Engineer: How does a nanobody grip a surface where oily side chains lie among charges and exposed backbone? It has to cover the greasy parts without stranding polar groups away from water. That is the problem at this site on a DUF1902 domain-containing protein.

The target sequence is: MKRTFFVRAIWDDEVNRYYSESDISGLAIETDTLDEFEEVLNDVAAELVFANHISREDIASIPLKDLVPTIVWQRPVERAA

The starting nanobody is: EVQLVESGGGLVQPGGSLRLSCTASGMRSRIILIGWYRQAPGNQRELAATILGEVKTNYADSVKGRFTISRDKNTVYLQMNSLKPEDTAVYYCHLSEVDDGGEEDEYWGQGTQVTVSS

Folding the sequences together gives this model.
């Protein structure tokens, strides 16, 4: 079972917003700032993993502590610098 | 401490419907597994339905297609349709969460009687 997922924030010069790139299916985040991005990410990422990456057999056979995914958030430090 | 407040049980004729609710408070984690177990007299407690997080559901085969679990914030509902005498049991709300140390904690409600008279 996949337990570790990655998320990046990418700056879109055409609309001046960040958008998400991720191996979490269904994750689509667009925000004006990285702080907003991280806040939305923390709100939705686990639920999308549960919906799209965990089977009903997994729920029945795997303890909750092992179902909670690890989300590696690659926050850009200084994209222009 | 997690507190579970159950309601909605009662007596119903075969083919009828009931809706159970369970309101949870005091959780320390945003991610919970919550649902319903049931126990008929003389039997072991068995899973009826659970929901992981807000949308990921799981059902025992014996209730699939008849029972629907749903969640609205901290309240979980079990809609029970097409009830059969075999569904007669005490229904217990059950909640699991993972504490700060990575250990799983479990909590049980006091139970709600559902009786389906033949």

Analyst: Everything said here about structure and binding comes from computed predictions, not measurements. Numbering runs sequentially along each chain, without an antibody scheme. Every substitution is in the binder, and each mutant is compared with the template, the best design so far.

Engineer: Take K56F in CDR2. Lys56 lies against target Phe50 and Ile59 and hydrogen-bonds to the backbone of target Phe50 and Ile54. What does a ring do there?

Analyst: It is predicted to diminish binding, and no reliable pose emerges. Phenylalanine supplies a nonpolar surface but cannot donate side-chain hydrogen bonds, which may be the cost.

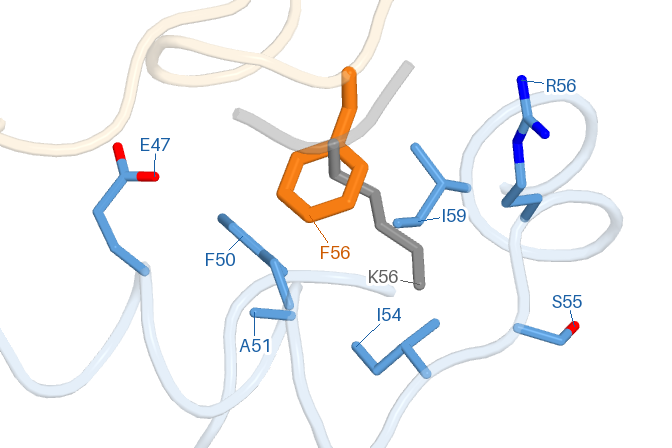
K56F near target Phe50, Ile54 and Ile59, with the old side chain gray, the new one orange and target residues blue. The close-ups each come from a single predicted structure, whose polar contacts are dashed; only those that persist from model to model count as bonds in the text.

Engineer: What about I31Y with N58Y? Ile31 in CDR1 rests on target Phe50 and Val68, while Asn58 in CDR2 only grazes target Arg56 and Ile59.

Analyst: This mutant ranks better and becomes the template. Tyr31 meets target Ala46 and Val68, and Tyr58 settles on target Ile59 and Ala60. The rings probably cover more nonpolar surface, though their contributions cannot be separated.

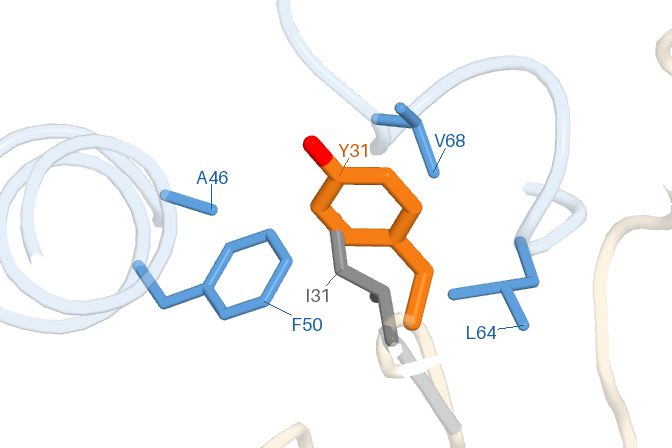
I31Y beside target Ala46, Phe50 and Val68.

Engineer: Now L52N, E54G and T57I, all in CDR2. Leu52 contacts target Phe50 and Ile59. Glu54 lies against target Glu47, sharing its charge but making a backbone hydrogen bond to it. Thr57 brushes target Arg56 and Ile59.

Analyst: Predicted binding is far weaker, with no dependable pose. Asparagine puts a polar amide on an oily patch, and glycine may loosen the loop. Either could be responsible, and T57I is not excluded.

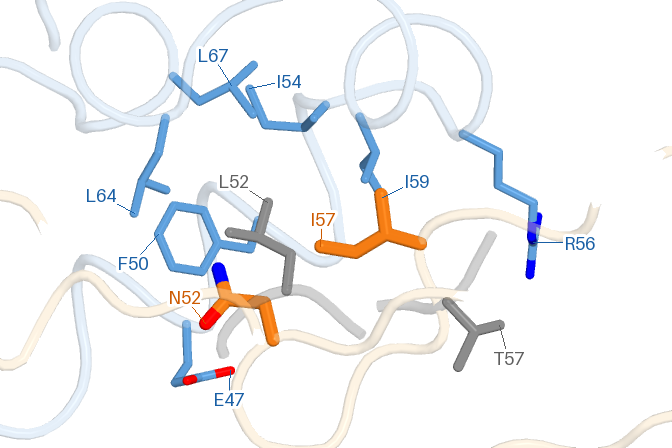
L52N and T57I laid onto the template's pose, near target Phe50, Arg56 and Ile59.

Engineer: Suppose T57I comes with G53R instead. Gly53 makes only marginal contact with target Glu47 and Phe50.

Analyst: The pair is predicted to bind worse. Arg53 reaches target Phe50, and Ile57 stays peripheral. Despite some gains nearby, binder Glu54 loses its hold on target Glu47, and binder Lys56 no longer rests on target Phe50. The bulky arginine may displace its neighbours.

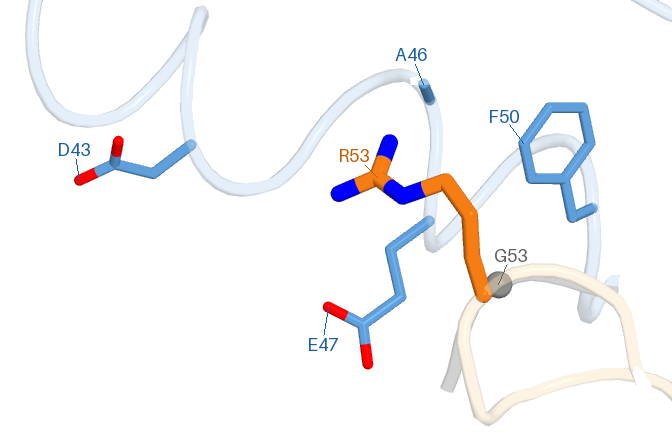
G53R near target Ala46, Glu47 and Phe50.

Engineer: In CDR3, Ser96 hardly reaches target Leu64. How does S96L fare?

Analyst: It ranks worse. Leu96 does meet target Leu64 and Lys65, but binder Val98 leaves that leucine, and binder Glu54 and Lys56 lose packing on target Glu47 and Ile59. In this template, the new contact seems to come at the expense of existing ones.

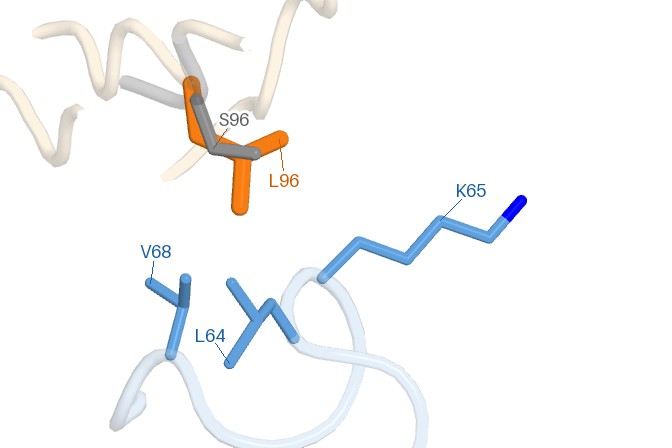
S96L with the old binder laid onto the new pose, beside target Leu64, Lys65 and Val68.

Engineer: And I32S in CDR1, where Ile32 also just skims target Leu64?

Analyst: That is predicted to boost binding, so Ser32 joins the template. It touches the target as little as isoleucine does, and the contacts leave the gain unexplained.

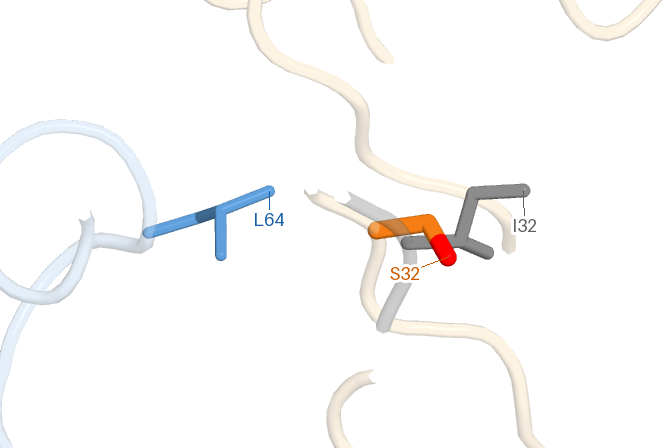
I32S near target Leu64.

Engineer: Consider L33Y, S96T and E104Q. Leu33 in CDR1 and Glu104 in CDR3 both lean on target Leu64, which Ser96 grazes. Glu104 also hydrogen-bonds to the backbone of target Lys65.

Analyst: By the model, this mutant is less likely to bind. Tyr33 spreads over target Phe50, Leu64, Leu67 and Val68 and bonds to the Leu67 backbone. Thr96 and Gln104 contact target Lys65, but the hydrogen bond to it is gone. The pose shifts, and binder Lys56 loses a bond that it makes in the template to the backbone of target Ala51. The rearrangement may cost more than it adds.

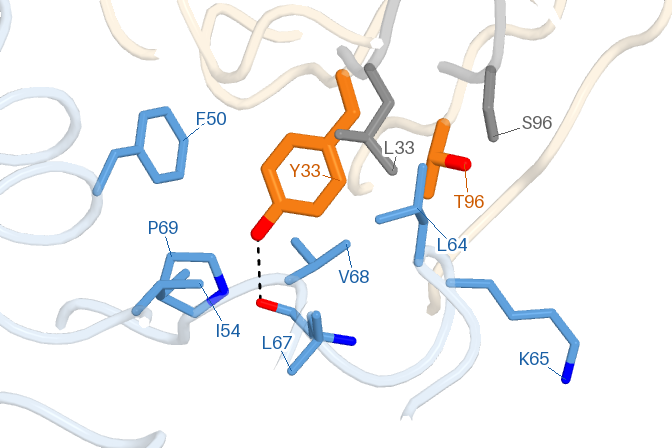
L33Y and S96T among target Phe50, Leu64, Lys65, Leu67 and Val68.

Engineer: What of Y31F, L52M and Y58D? Tyr31 covers target Ala46, Phe50 and Val68. Leu52 nestles among target Phe50, Ile54, Ile59 and Leu67, and Tyr58 lies across target Arg56, Ile59 and Ala60.

Analyst: They rank far worse, and the model cannot place the binder with confidence. Y58D is the most drastic chemically, putting a short carboxylate where a ring covers nonpolar surface. The missing hydroxyl at 31 or the more flexible methionine could also matter.

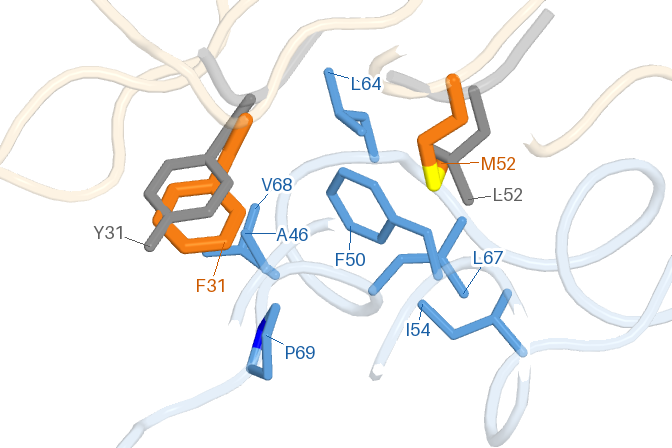
Y31F and L52M near target Ala46, Phe50, Ile54, Leu67 and Val68.

Engineer: G53K and S96R add positive charges where the small original residues scarcely touch target Glu47, Phe50 and Leu64. What happens?

Analyst: The mutant is predicted to bind far worse and has no credible pose. Lys53 might crowd CDR2, as suspected for arginine, while Arg96 would bring charge near the oily target Leu64 and positive target Lys65. Neither effect is isolated.

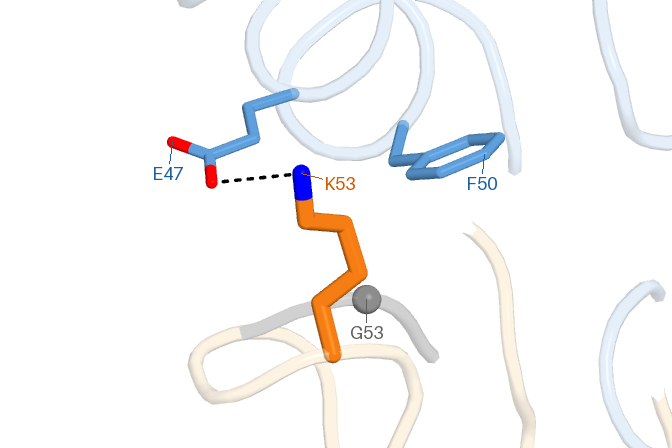
G53K beside target Glu47 and Phe50.

Engineer: How about L33I, given that Leu33 sits against target Leu64?

Analyst: Predicted binding is essentially unchanged, and the template keeps leucine. Ile33 makes the same contact, suggesting that a nonpolar side chain of this size serves with either branching pattern.

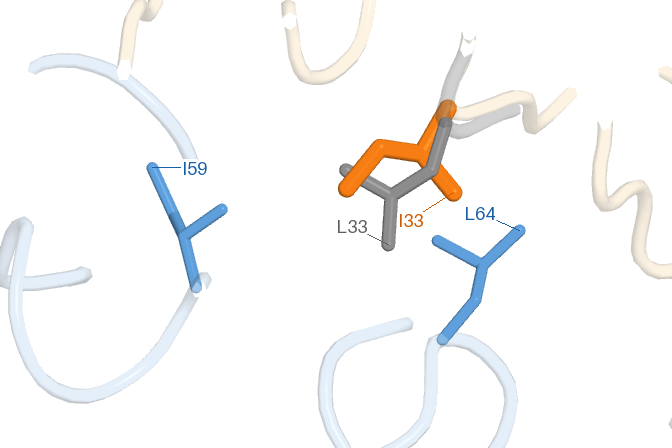
L33I near target Ile59 and Leu64.

Engineer: Combine E54L with K56F. Glu54 has its packing and backbone bond with target Glu47. Lys56 bonds to the backbone of target Phe50, Ala51 and Ile54 and rests on target Phe50 and Ile59, though its charge is close to target Arg56.

Analyst: The combination is predicted to diminish binding greatly. Leu54 barely reaches target Glu47. Phe56 lies on target Phe50, Arg56 and Ile59, without the hydrogen bonds. As K56F also ranks worse alone, those bonds probably outweigh any relief from charge repulsion.

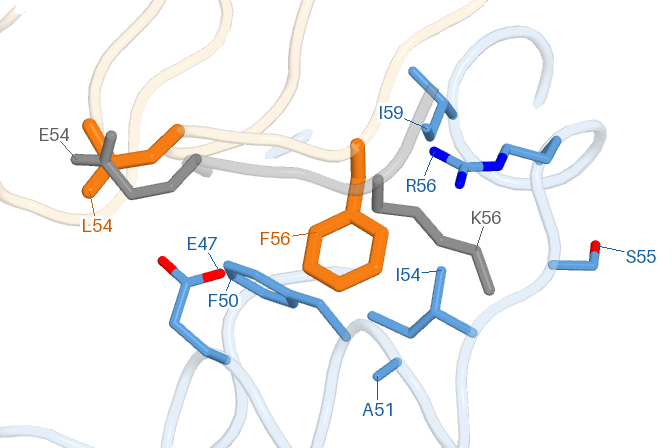
E54L and K56F near target Glu47, Phe50, Arg56 and Ile59.

Engineer: What does S96L do now that the template carries Ser32? Ser96 still only brushes target Leu64.

Analyst: Predicted binding is again weaker. Leu96 contacts target Leu64, Lys65 and Val68, and the pose moves. Binder Leu47 and Thr50 gain target Leu64 while binder Val98 loses it, and the bonds from binder Arg30 and Lys56 to the backbone of target Asn42 and Ala51 disappear. The extra packing apparently fails to repay those losses.

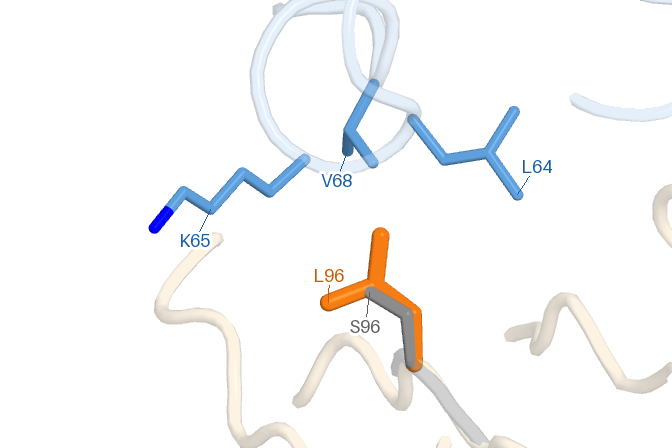
S96L with the old binder laid onto the new pose, near target Leu64, Lys65 and Val68.

Engineer: Then take E54L, S96L and D105N together. Glu54 adjoins target Glu47, Ser96 skims target Leu64, and Asp105 in CDR3 has no consistent target contact.

Analyst: This mutant is predicted to bind better, and all three substitutions enter the template. Leu54 keeps the packing and backbone bond with target Glu47, Leu96 covers target Leu64, Lys65 and Val68, and Asn105 still has no steady partner. The pose shifts and the same Arg30 and Lys56 bonds are lost. This time, binder Tyr31 leaves target Val68 and hydrogen-bonds to the backbone of target Pro69 and Ile71, which may compensate. Removing an acid beside target Glu47 could help too. Since S96L alone ranks worse, the gain needs at least one of its companions, but which is unresolved.

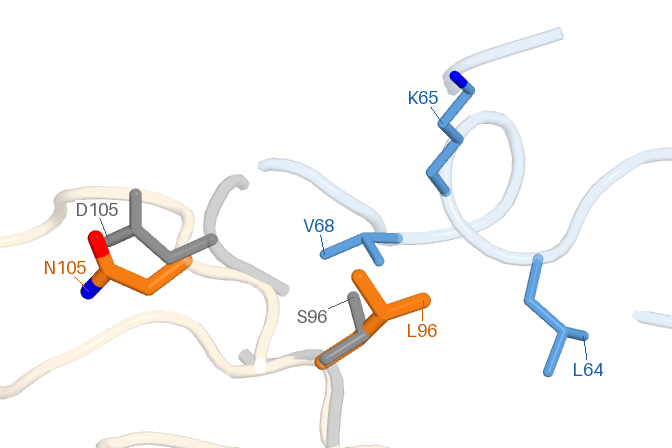
S96L and D105N with the old binder laid onto the new pose, near target Leu64, Lys65 and Val68.

Engineer: What about K56L? Lys56 now rests on target Phe50 and bonds to the backbone of target Phe50 and Ile54.

Analyst: It ranks far worse, with no trustworthy pose. Like phenylalanine, leucine lacks the amine. A likely reading is that lysine satisfies backbone carbonyls where the target's helix gives way to a loop, which a hydrocarbon cannot do.

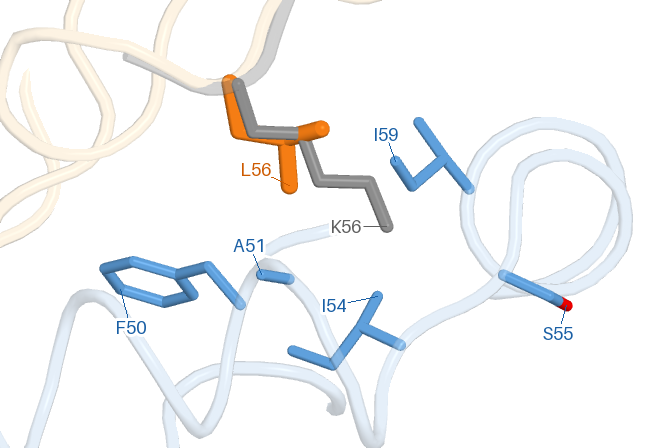
K56L laid onto the template's pose, near target Phe50, Ala51 and Ile54.

Engineer: Take S32D, T50I and L96F. Ser32 grazes target Phe50, Thr50 in CDR2 touches target Leu64, and Leu96 spans target Leu64, Lys65 and Val68.

Analyst: Predicted binding is much weaker. Asp32 remains marginal and Ile50 keeps its contact. Phe96 retains target Lys65 and Val68 but loses Leu64, as does binder Leu47. Binder Tyr31 gives up target Phe50 and its bond to target Ile71. The larger ring may unseat the interface, though the other two substitutions could share the blame.

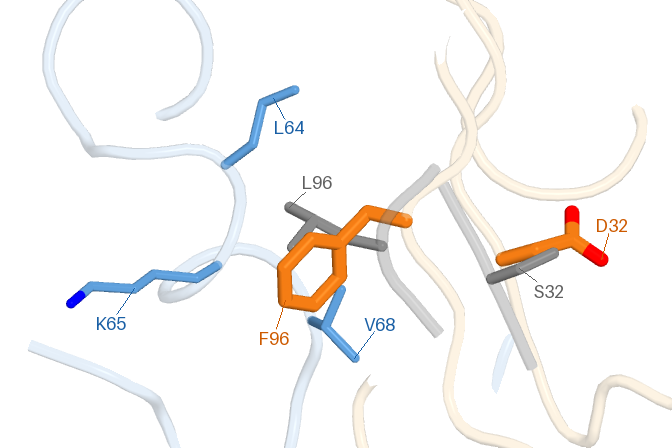
S32D and L96F with target Leu64, Lys65 and Val68.

Engineer: And Y58V alone, replacing the ring that lies over target Arg56, Ile59 and Ala60?

Analyst: The model makes it far less likely to bind and finds no convincing pose. Valine is nonpolar but probably too short to span that surface. This fits the slight contact made by asparagine and the poor ranking of the mutant containing aspartate.

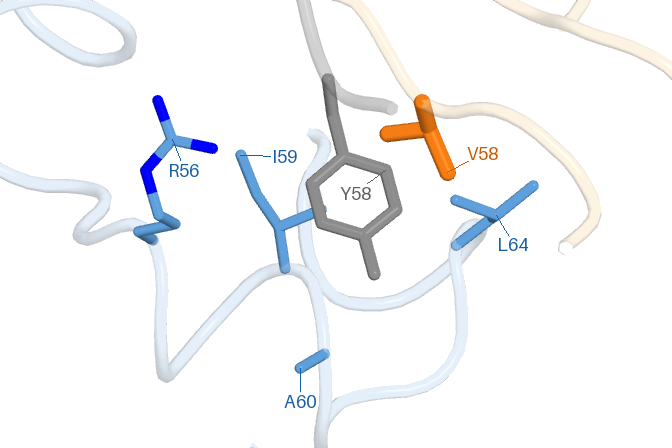
Y58V beside target Arg56, Ile59 and Ala60.

Engineer: What do L33D and L96E do? Leu33 contacts target Phe50 and Leu64, and Leu96 contacts target Leu64, Lys65 and Val68.

Analyst: They are predicted to diminish binding sharply, leaving no reliable pose. Burying carboxylates against this oily patch would strip away their water, a cost that pairing with target Lys65 seems unlikely to repay.

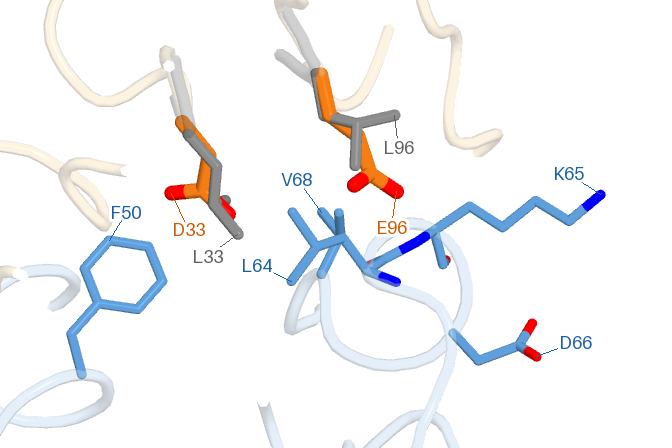
L33D and L96E laid onto the template's pose, near target Phe50, Leu64, Lys65 and Val68.

Engineer: Which design comes out best overall?

Analyst: The one carrying I31Y, I32S, E54L, N58Y, S96L and D105N. It ranks far better than the start, and its interface is predicted with confidence.

Its sequence is: EVQLVESGGGLVQPGGSLRLSCTASGMRSRYSLIGWYRQAPGNQRELAATILGLVKTYYADSVKGRFTISRDKNTVYLQMNSLKPEDTAVYYCHLLEVDDGGEENEYWGQGTQVTVSS

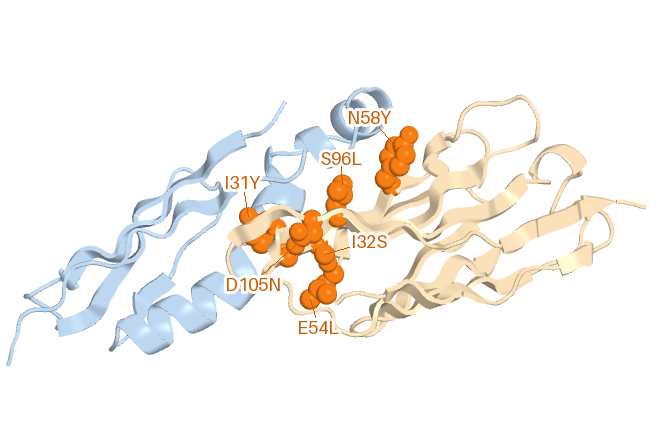
The final complex, with the target pale blue, the binder pale orange and the substituted side chains as orange spheres.

Engineer: So what does this target want from a binder?

Analyst: The predictions favor a nonpolar centre with well-placed hydrogen bonds around it. Target Phe50, Ile59 and Leu64 are covered by medium-sized aliphatic side chains at binder positions 33, 52 and 96, although Leu96 is favored only alongside E54L and D105N. Binder Tyr37, Leu47 and Thr50 also surround target Leu64. Tyrosine suits 31, where it packs and bonds to target backbone, and 58, where its breadth seems important. Position 56 favors lysine, apparently for its bonds to the backbone of target Phe50 and Ile54, and position 32 favors serine over isoleucine. At the edges, binder Asp61 and Glu104 form salt bridges with target Arg56 and Lys2, though neither is tested alone.

The predictions argue against a nonpolar residue at 56 or a small one at 58. Less directly, because the evidence comes from combined substitutions, they disfavor long basic side chains at 53, a polar residue at 52, and charges or large rings at 33 and 96.